Interviewer: Which surface of the target does this nanobody cover?

Designer: The target is a PPC domain-containing protein from Bacillus cereus. The binder covers a tyrosine-rich patch of strands and neighbouring loops rich in asparagine, glutamine and acidic residues. Every structure and outcome here is computed, and none is measured.

Interviewer: The target sequence is: MSTQKGNPQEKGRNQDQEPNQNVEEASILTFPAQIKGSLVGDDSLDVYKVTVNEPKNLHIAVQNENKIGMTWVLHHESDLQQYVAYGKEQGDSIIESYQAKPGTYYLYVYKYTNQNGTYQLSVN

The starting nanobody is: QVQLVESGGGLVQPGGRLRLSCAASGFTSSIYLYQWYRQSPGTERELVAAISAGGYITDYGDSVKGRFTISRDNAKTTVYLEMNSLKPEDTATYYCSAKTKRRSYWGRGTQVTVSS

Structure prediction before any mutation:
């Protein structure tokens, strides 16, 4: 809640009528992680809570098992609109590494098409 | 509450161009994805373009790739669809959509008509 984005508005208070719903049901992720997930119909976004206790080079890979329009982005808890990292396509893999400082992060895995699919997530 | 208002539709000749705007207001901090859809009578709604909330990840339907461009302004409150080289097949009602984890929000649509 400490950071303003150059916008004259106070952080979230008068514009936000709800808590940020994207993260309230986030699955807790523990290292190393191997997680199967799916994006079907209205289940278009999966959110994982990533807690980093000491500086760490996060290696994040998503295998796009059905070749659908999907991606992942990593947010620091202080800004859920601007990513700190996002996955880059290498064939059916969506991969990136990020030098993470200690803190709480949210990993969004989502589709941007109406197609349905499954994925394999690894975080080391 | 999130509200989406589309504008910029109209009548244009084939080969012409239009710019659609989608103004988002209300509680927008939970939106992770903006999309443009279109629908002609008797057809299913078709995804046209998508842009992530950060503005850096975009995708397009095959029929519009190379002709249409989705973008956001620096204030992150308006989403645009630049439509170039318009064809009669692009005639449709265009809808802006915004997604959160719990639901999709939709505008009421704006009509685009491409006719000679």
């Amino acid at each position: 809640m400490s950071t303003q984005k150059g916008n004259p508005q106070e952080k979230g208070r008068n514009q936000d009528q709800e808590p940020n719903q994207n993260v309230e049901e986030a699955s807790i992720l523990t290292f190393p992680a191997q997680i199967k997930g799916s994006l079907v119909g209205d289940d278009s976004l999966d959110v994982y809570k990533v807690t980093v206790n000491e500086p760490k080079n996060l290696h994040i890979a998503v295998q796009n098992e059905n070749k659908i329009g999907m991606t992942w982005v990593l947010h620091h808890e202080s800004d859920l609109q601007q990513y700190v990292a996002y996955g880059k396509e290498q064939g059916d893999s969506i991969i990136e590494s990020y030098q993470a400082k200690p803190g709480t992060y949210y990993l969004y895995v989502y589709k941007y098409t109406n197609q349905n699919g499954t994925y394999q997530l690894s975080v080391n | 509450q999130v509200q989406l208002v589309e504008s910029g539709g109209g009548l244009v000749q084939p080969g012409g161009r239009l710019r659609l705007s989608c103004a988002a207001s209300g509680f927008t901090s939970s939106i992770y994805l903006y999309q443009w859809y279109r629908q002609s009578p008797g057809t299913e709604r078709e995804l046209v373009a998508a842009i992530s909330a950060g503005g850096y990840i975009t995708d397009y339907g095959d029929s519009v790739k190379g002709r249409f461009t989705i973008s956001r302004d620096n204030a992150k409150t308006t989403v645009y669809l630049e439509m170039n080289s318009l064809k009669p097949e692009d005639t449709a009602t265009y809808y802006c959509s915004a997604k959160t984890k719990r639901r999709s929000y939709w505008g009421r649509g704006t009509q685009v008509t491409v006719s000679s």

Numbering runs sequentially along each chain, with no antibody scheme. Each step edits the reference, the best design so far. What happens with lysine in place of the binder's Phe27, in CDR1?

Designer: Predicted binding is stronger, and this becomes the reference. Phenylalanine only rests against the target's Glu18. Lysine keeps that contact and adds a salt bridge, which plausibly outweighs the loss of a backbone hydrogen bond from the binder's Ile31 to the target's Gln81.

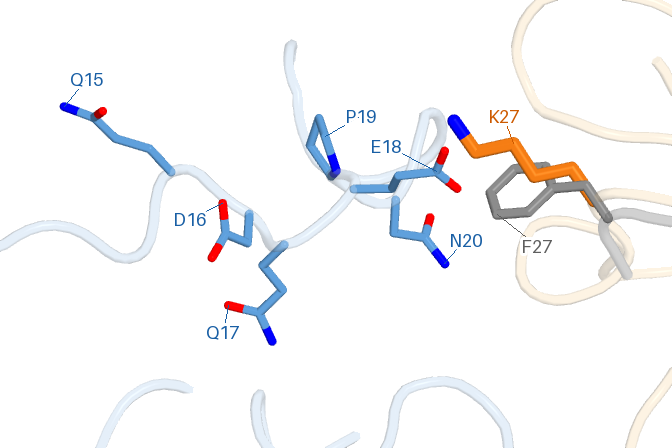
Lysine in place of Phe27 near the target's Glu18, with the old side chain gray, the new one orange and target residues blue. In every panel, a dashed line is a polar contact in that particular model; a bond that most other predictions lack is treated as absent in the text.

Interviewer: And serine in place of Arg102, in the binder's CDR3?

Designer: It underperforms in silico, so arginine stays. Arginine lies against the target's Gln21 and forms salt bridges with Glu24 and Glu25. Serine hydrogen-bonds to Gln21 but has neither the reach nor the charge for the glutamates. The binder's Lys27 also loses its packing against the target's Glu18.

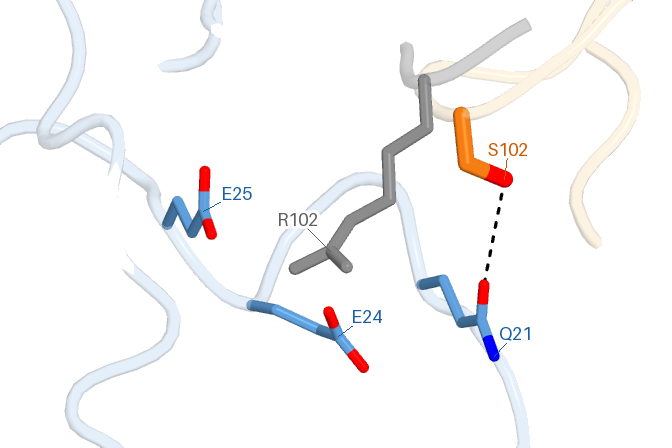
Serine in place of Arg102, with the target's Gln21, Glu24 and Glu25.

Interviewer: What if that serine comes with phenylalanine in place of Lys27?

Designer: The modelled interaction gets much weaker, and both are dropped. Neither residue holds a steady target contact, so the salt bridges at both positions vanish. The binder's Ser30 and Gln35 also lose hydrogen bonds to the target's backbone. The fall is larger than with serine alone, which supports the value of Lys27.

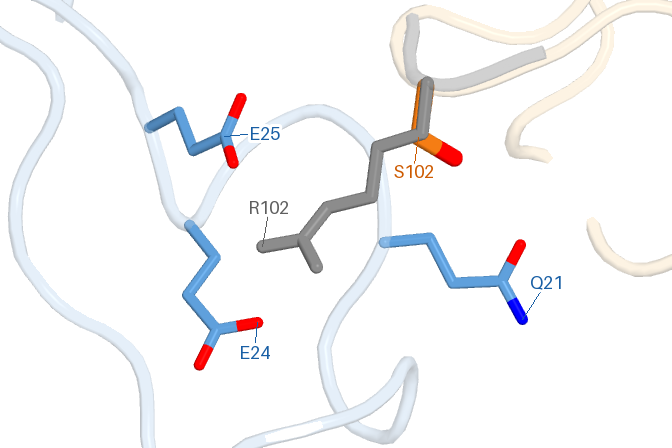
Serine in place of Arg102 in the double edit, with the target's Gln21, Glu24 and Glu25.

Interviewer: How does tryptophan in place of Leu33, in CDR1, fare?

Designer: It is predicted to bind far worse and is set aside. Leucine sits against the target's Tyr112. With tryptophan the binder cannot be placed reliably, so there are no new contacts to read. The double ring may be too bulky here.

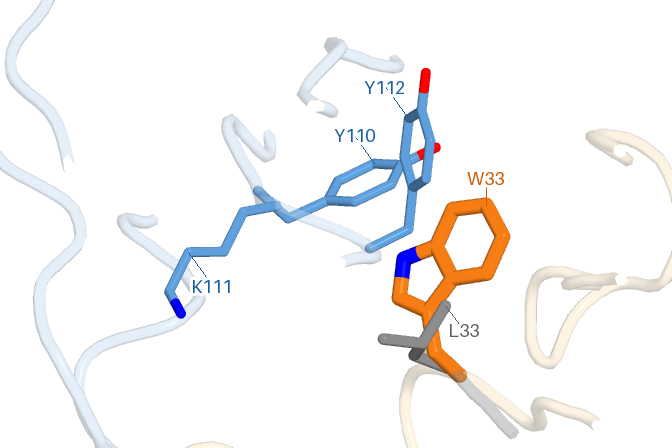
Tryptophan in place of Leu33, with the target's Tyr110, Lys111 and Tyr112.

Interviewer: What about serine in place of Lys101, in CDR3?

Designer: Predicted binding is much weaker, so lysine remains. It lies along the target's Asn22 and Leu45, forms a salt bridge with Asp43, and makes hydrogen bonds to Asn22 and the backbone of Leu45. Serine keeps only the packing against Asn22, and the binder's Ser30 loses its hydrogen bonds too. Lysine's long chain and charged tip both appear useful.

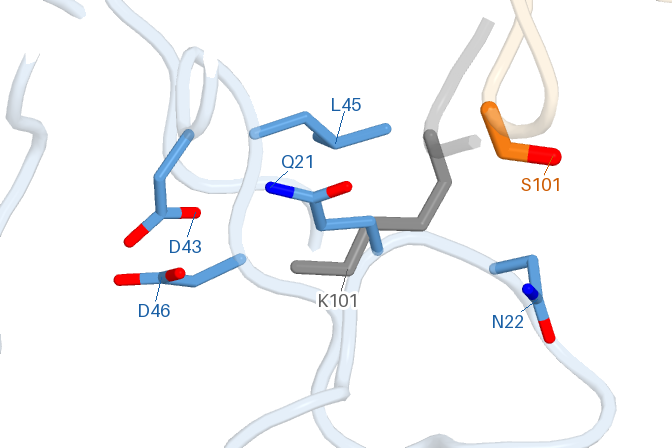
Serine in place of Lys101, with the target's Asn22, Asp43 and Leu45.

Interviewer: Suppose CDR1 has tryptophan in place of Tyr32.

Designer: That is predicted to be deleterious, and the reference stands. Tyrosine nestles against the target's Leu45, Tyr108 and Tyr110. Tryptophan trades Tyr108 for Asn22 and Ser44, while the binder's Arg102 loses its hold on the target's Gln21 and Glu24. The larger ring seems to disturb the fit nearby.

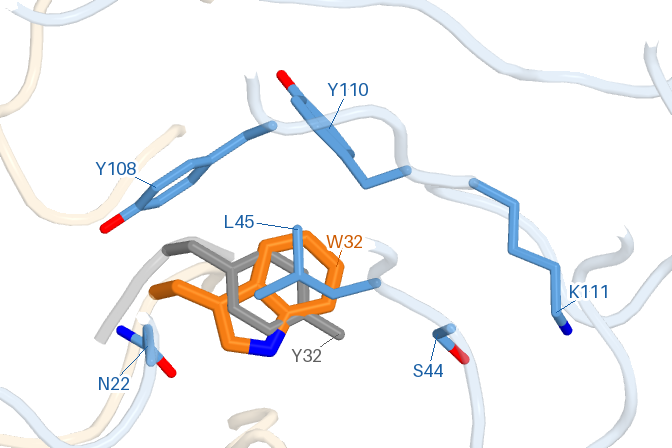
Tryptophan in place of Tyr32, with the target's Asn22, Ser44, Leu45, Tyr108 and Tyr110.

Interviewer: And asparagine in place of the binder's Arg102?

Designer: The variant is predicted to bind worse, so it isn't kept. Asparagine only grazes the target's Gln21, and the salt bridges to Glu24 and Glu25 go. Like serine, it may be too short for this spot.

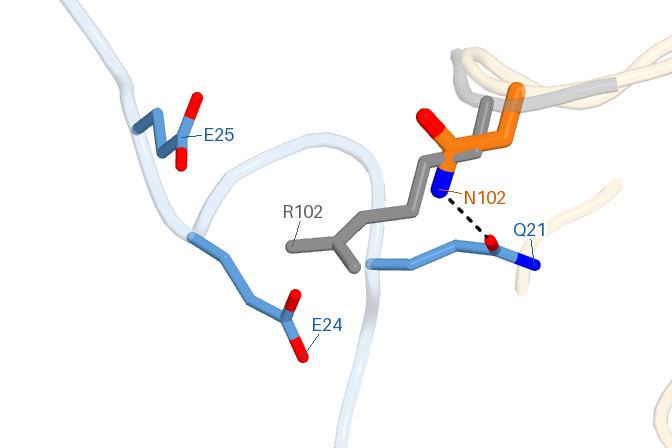
Asparagine in place of Arg102, with the target's Gln21, Glu24 and Glu25.

Interviewer: What does arginine in place of Ser30 do in CDR1?

Designer: The modelled interaction gets weaker, and serine stays. Arginine still touches the target's Gln21 and keeps the backbone hydrogen bond to Asn22, but loses serine's bond to the Gln21 backbone. It finds no acidic partner, so it seems to offer nothing in exchange.

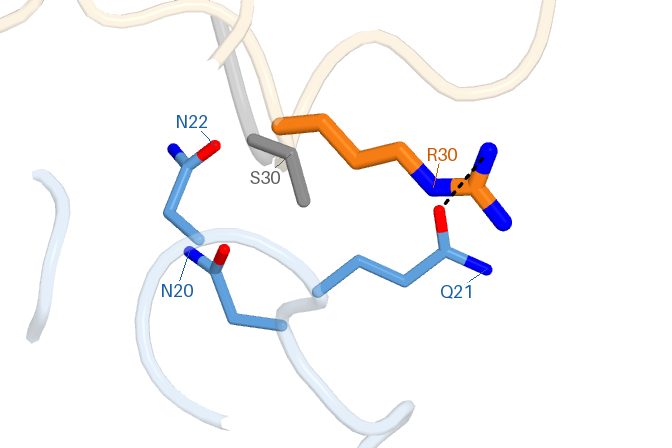
Arginine in place of Ser30, with the target's Asn20, Gln21 and Asn22.

Interviewer: Take phenylalanine in place of Tyr56, in CDR2, together with serine in place of Arg102.

Designer: The pair underperforms in silico and is discarded. Phenylalanine keeps tyrosine's contacts with the target's Val73 and Tyr83 and adds Tyr86, but has no hydroxyl to bond with Tyr110. Serine again gives up the salt bridges. Since serine alone already lowers predicted binding, this says little about phenylalanine.

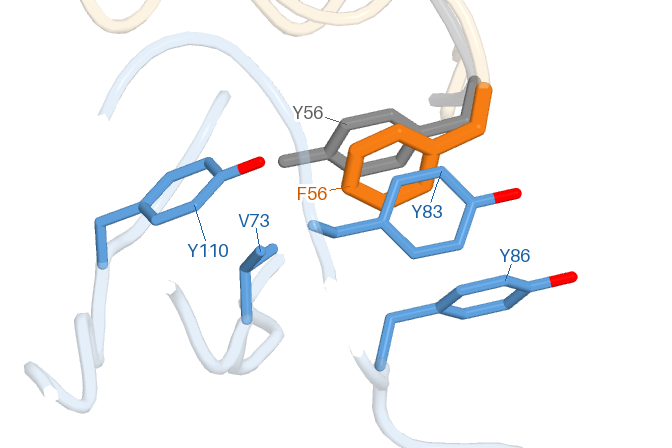
Phenylalanine in place of Tyr56, with the target's Val73, Tyr83, Tyr86 and Tyr110.

Interviewer: And the same phenylalanine with leucine in place of the binder's Ser30?

Designer: This pair outperforms the reference in silico, and both edits carry forward. Leucine loses the bond to the target's Gln21 backbone, but spreads across Asn20, Gln21 and Asn22 and keeps the backbone bond to Asn22. Phenylalanine gives up the bond to Tyr110 and adds Thr71 and Tyr86 to Val73 and Tyr83. Broader packing may explain the gain, though neither edit can take the credit alone. Lys27 loses its packing on the target's Glu18 here too, so that loss need not be costly.

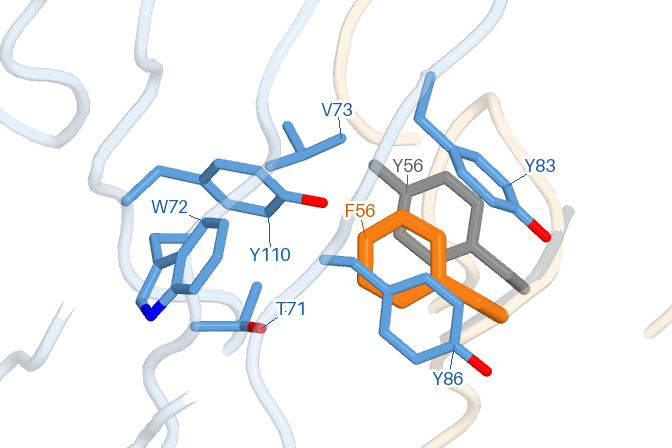
Phenylalanine in place of Tyr56, with the target's Thr71, Val73, Tyr83, Tyr86 and Tyr110.

Interviewer: What comes of isoleucine in place of Thr58, in CDR2?

Designer: It is predicted to be beneficial and joins the reference. Threonine has no lasting target contact, whereas isoleucine reaches Thr71, Tyr110 and Tyr112, probably because a larger nonpolar side chain suits those rings. The binder's Leu33 now meets the target's Tyr110, and the backbones of Ser29 and Ile31 bond to the target's Gln81. Meanwhile, the framework's Tyr37 and Leu47 let go of the target's Asn114 and Thr113, respectively.

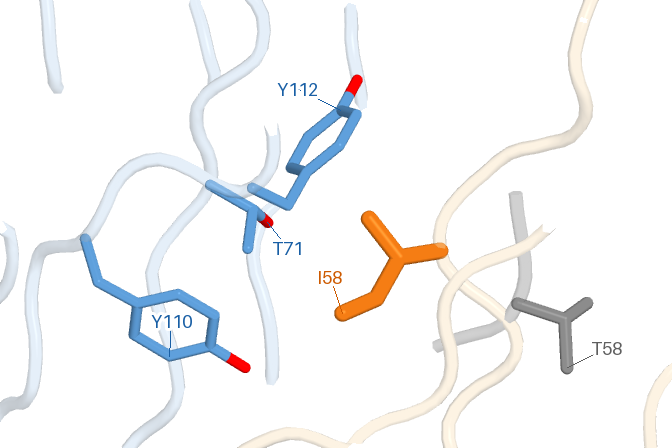
Isoleucine in place of Thr58, with the old binder laid onto the new pose beside the target's Thr71, Tyr110 and Tyr112.

Interviewer: How about aspartate in place of the binder's Phe56?

Designer: Predicted binding is far weaker, so phenylalanine stays. Aspartate hydrogen-bonds to the target's Tyr83 and still touches Tyr86, but leaves Thr71 and Val73. Despite new contacts from the binder's Ser52 and Ile57, CDR1 loses its backbone bonds to the target's Gln81. A small charged group seems a poor substitute for a ring on this largely nonpolar patch.

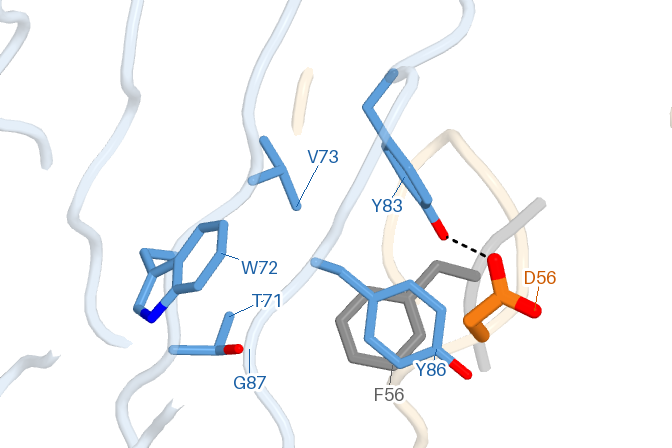
Aspartate in place of Phe56, with the target's Thr71, Val73, Tyr83 and Tyr86.

Interviewer: What about aspartate in place of Tyr32, plus lysine in place of Asp59 in CDR2?

Designer: Together they are predicted to be strongly deleterious, and neither is kept. In the reference, Tyr32 meets the target's Leu45, Tyr108 and Tyr110, and Asp59 touches and hydrogen-bonds to the target's Tyr112. The variant has no trustworthy pose. Losing the ring, reversing the charge, or both could be responsible.

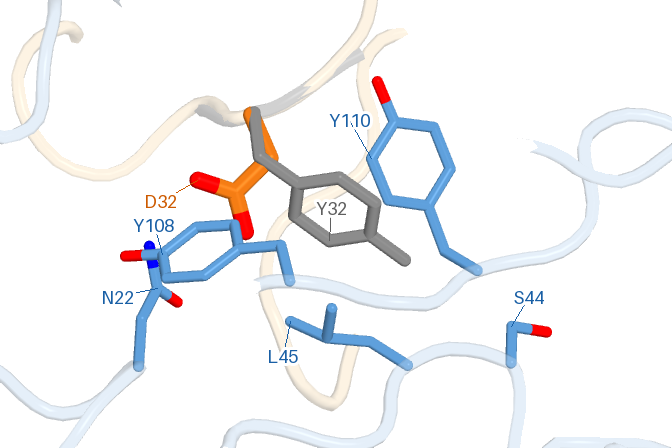
Aspartate in place of Tyr32, with the variant laid onto the earlier design's pose beside the target's Leu45, Tyr108 and Tyr110.

Interviewer: And tyrosine in place of the binder's Phe56?

Designer: It is predicted to be neutral, so the reference is unchanged. Tyrosine covers the same target residues and adds a hydrogen bond to Thr71, while the binder's Ile31 loses its bond to the target's Gln81. The ring appears to matter more than the hydroxyl.

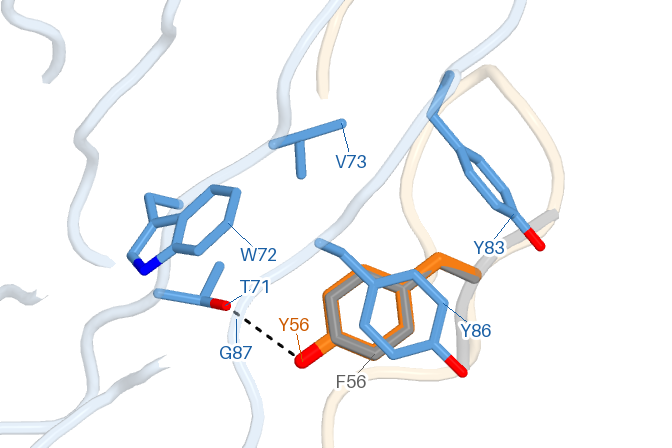
Tyrosine in place of Phe56, with the target's Thr71, Val73, Tyr83 and Tyr86.

Interviewer: What happens with asparagine in place of the binder's Asp59?

Designer: Predicted binding is about the same, and aspartate is retained. Asparagine preserves both the packing and the hydrogen bond with the target's Tyr112, although the Ile31 bond again drops out. A negative charge seems unnecessary here.

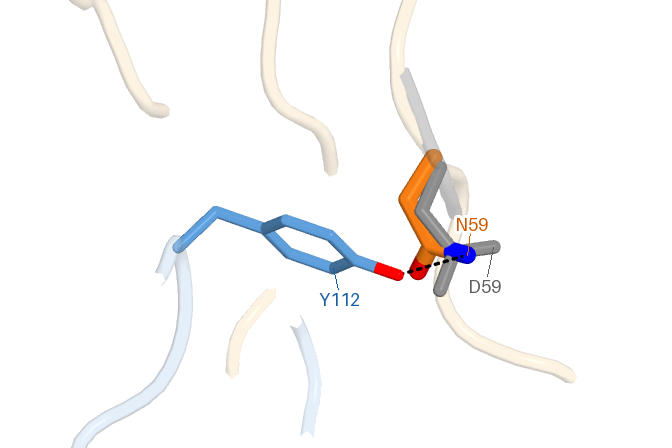
Asparagine in place of Asp59, with the target's Tyr112.

Interviewer: And valine in place of the binder's Phe56?

Designer: It underperforms by a wide margin in silico and is dropped. Valine touches the target's Tyr83 and Tyr86 but misses Thr71 and Val73, as aspartate does. The binder's Leu47 and Ala50 also part from the target's Tyr112, and Asp59 loses its hydrogen bond there. Being nonpolar is apparently not enough without the breadth of a ring.

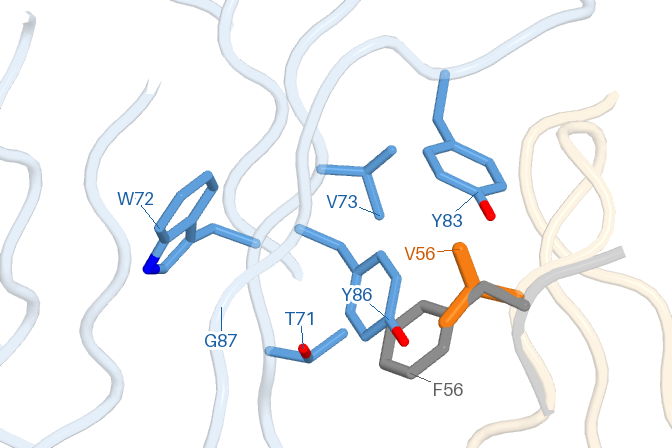
Valine in place of Phe56, with the target's Thr71, Val73, Tyr83 and Tyr86.

Interviewer: How does glutamine in place of the binder's Arg102 do?

Designer: The modelled interaction is essentially unchanged, and arginine stays. Glutamine only brushes the target's Gln21 and loses the salt bridge to Glu24, so that bridge seems dispensable in this reference. The contacts don't explain why glutamine is tolerated when serine and asparagine are not. Its extra length may help, or the edits adopted since.

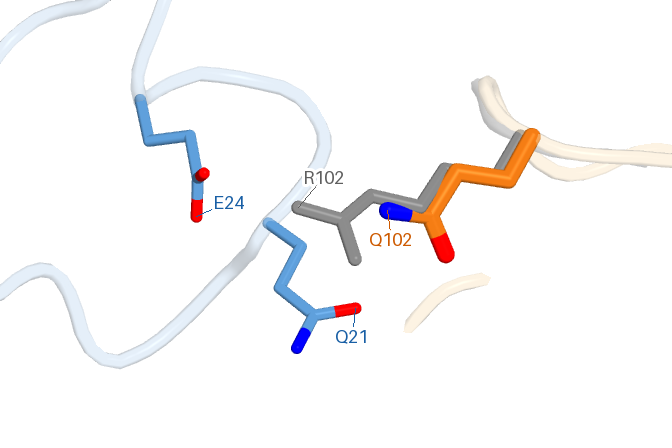
Glutamine in place of Arg102, with the target's Gln21 and Glu24.

Interviewer: What about serine in place of Ile31 with valine in place of Leu33, both in CDR1?

Designer: The variant is predicted to bind much worse, and both edits are discarded. In the reference, the Ile31 backbone bonds to the target's Gln81, and Leu33 lies against the target's Tyr110 and Tyr112. With the smaller side chains, no dependable pose emerges. They may leave gaps or unsettle the loop, but their effects can't be separated.

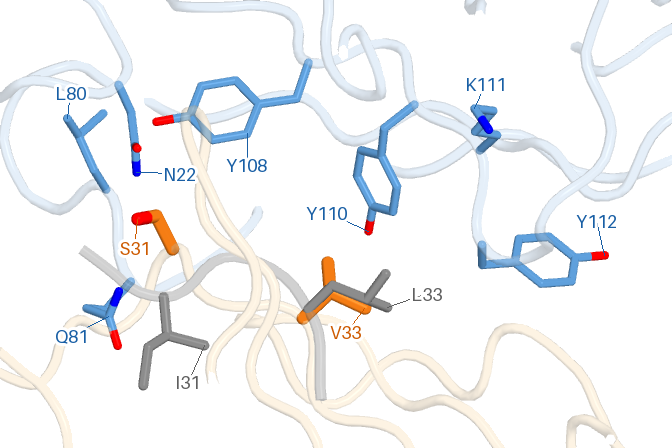
Serine in place of Ile31 and valine in place of Leu33, with the variant laid onto the earlier design's pose beside the target's Gln81, Tyr110 and Tyr112.

Interviewer: Which design comes out best overall?

Designer: The one carrying Lys27, Leu30, Phe56 and Ile58. It is predicted to bind far better than the start, and its interface is modelled with confidence, although Lys27 no longer shows a steady target contact.

Its sequence is: QVQLVESGGGLVQPGGRLRLSCAASGKTSLIYLYQWYRQSPGTERELVAAISAGGFIIDYGDSVKGRFTISRDNAKTTVYLEMNSLKPEDTATYYCSAKTKRRSYWGRGTQVTVSS

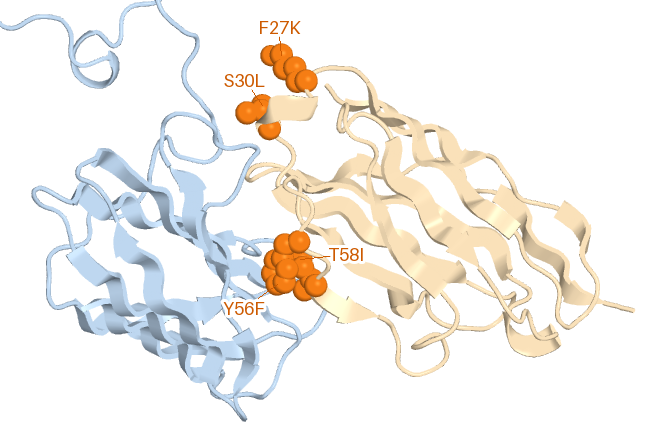
The whole final complex, with the target pale blue, the binder pale orange and the side chains that differ from the start as orange spheres.

Interviewer: So what does this target want from a binder?

Designer: The predictions favor well-fitted nonpolar and aromatic side chains against its tyrosines. That means a phenylalanine or tyrosine ring at binder position 56, isoleucine at 58, tyrosine at 32 and leucine at 33. Position 59 takes aspartate or asparagine to bond with the target's Tyr112.

Along the polar loops, they favor lysine at binder position 101, spanning the target's Asn22 and Leu45, and lysine over phenylalanine at 27. Arginine or, in the later reference, glutamine serves at 102. Leucine at 30 is supported only in combination with Phe56.

They argue against tryptophan at 32 or 33, arginine at 30, and short side chains at 56, 101 or 102. Also disfavored are shrinking 31 and 33 together, and pairing aspartate at 32 with lysine at 59.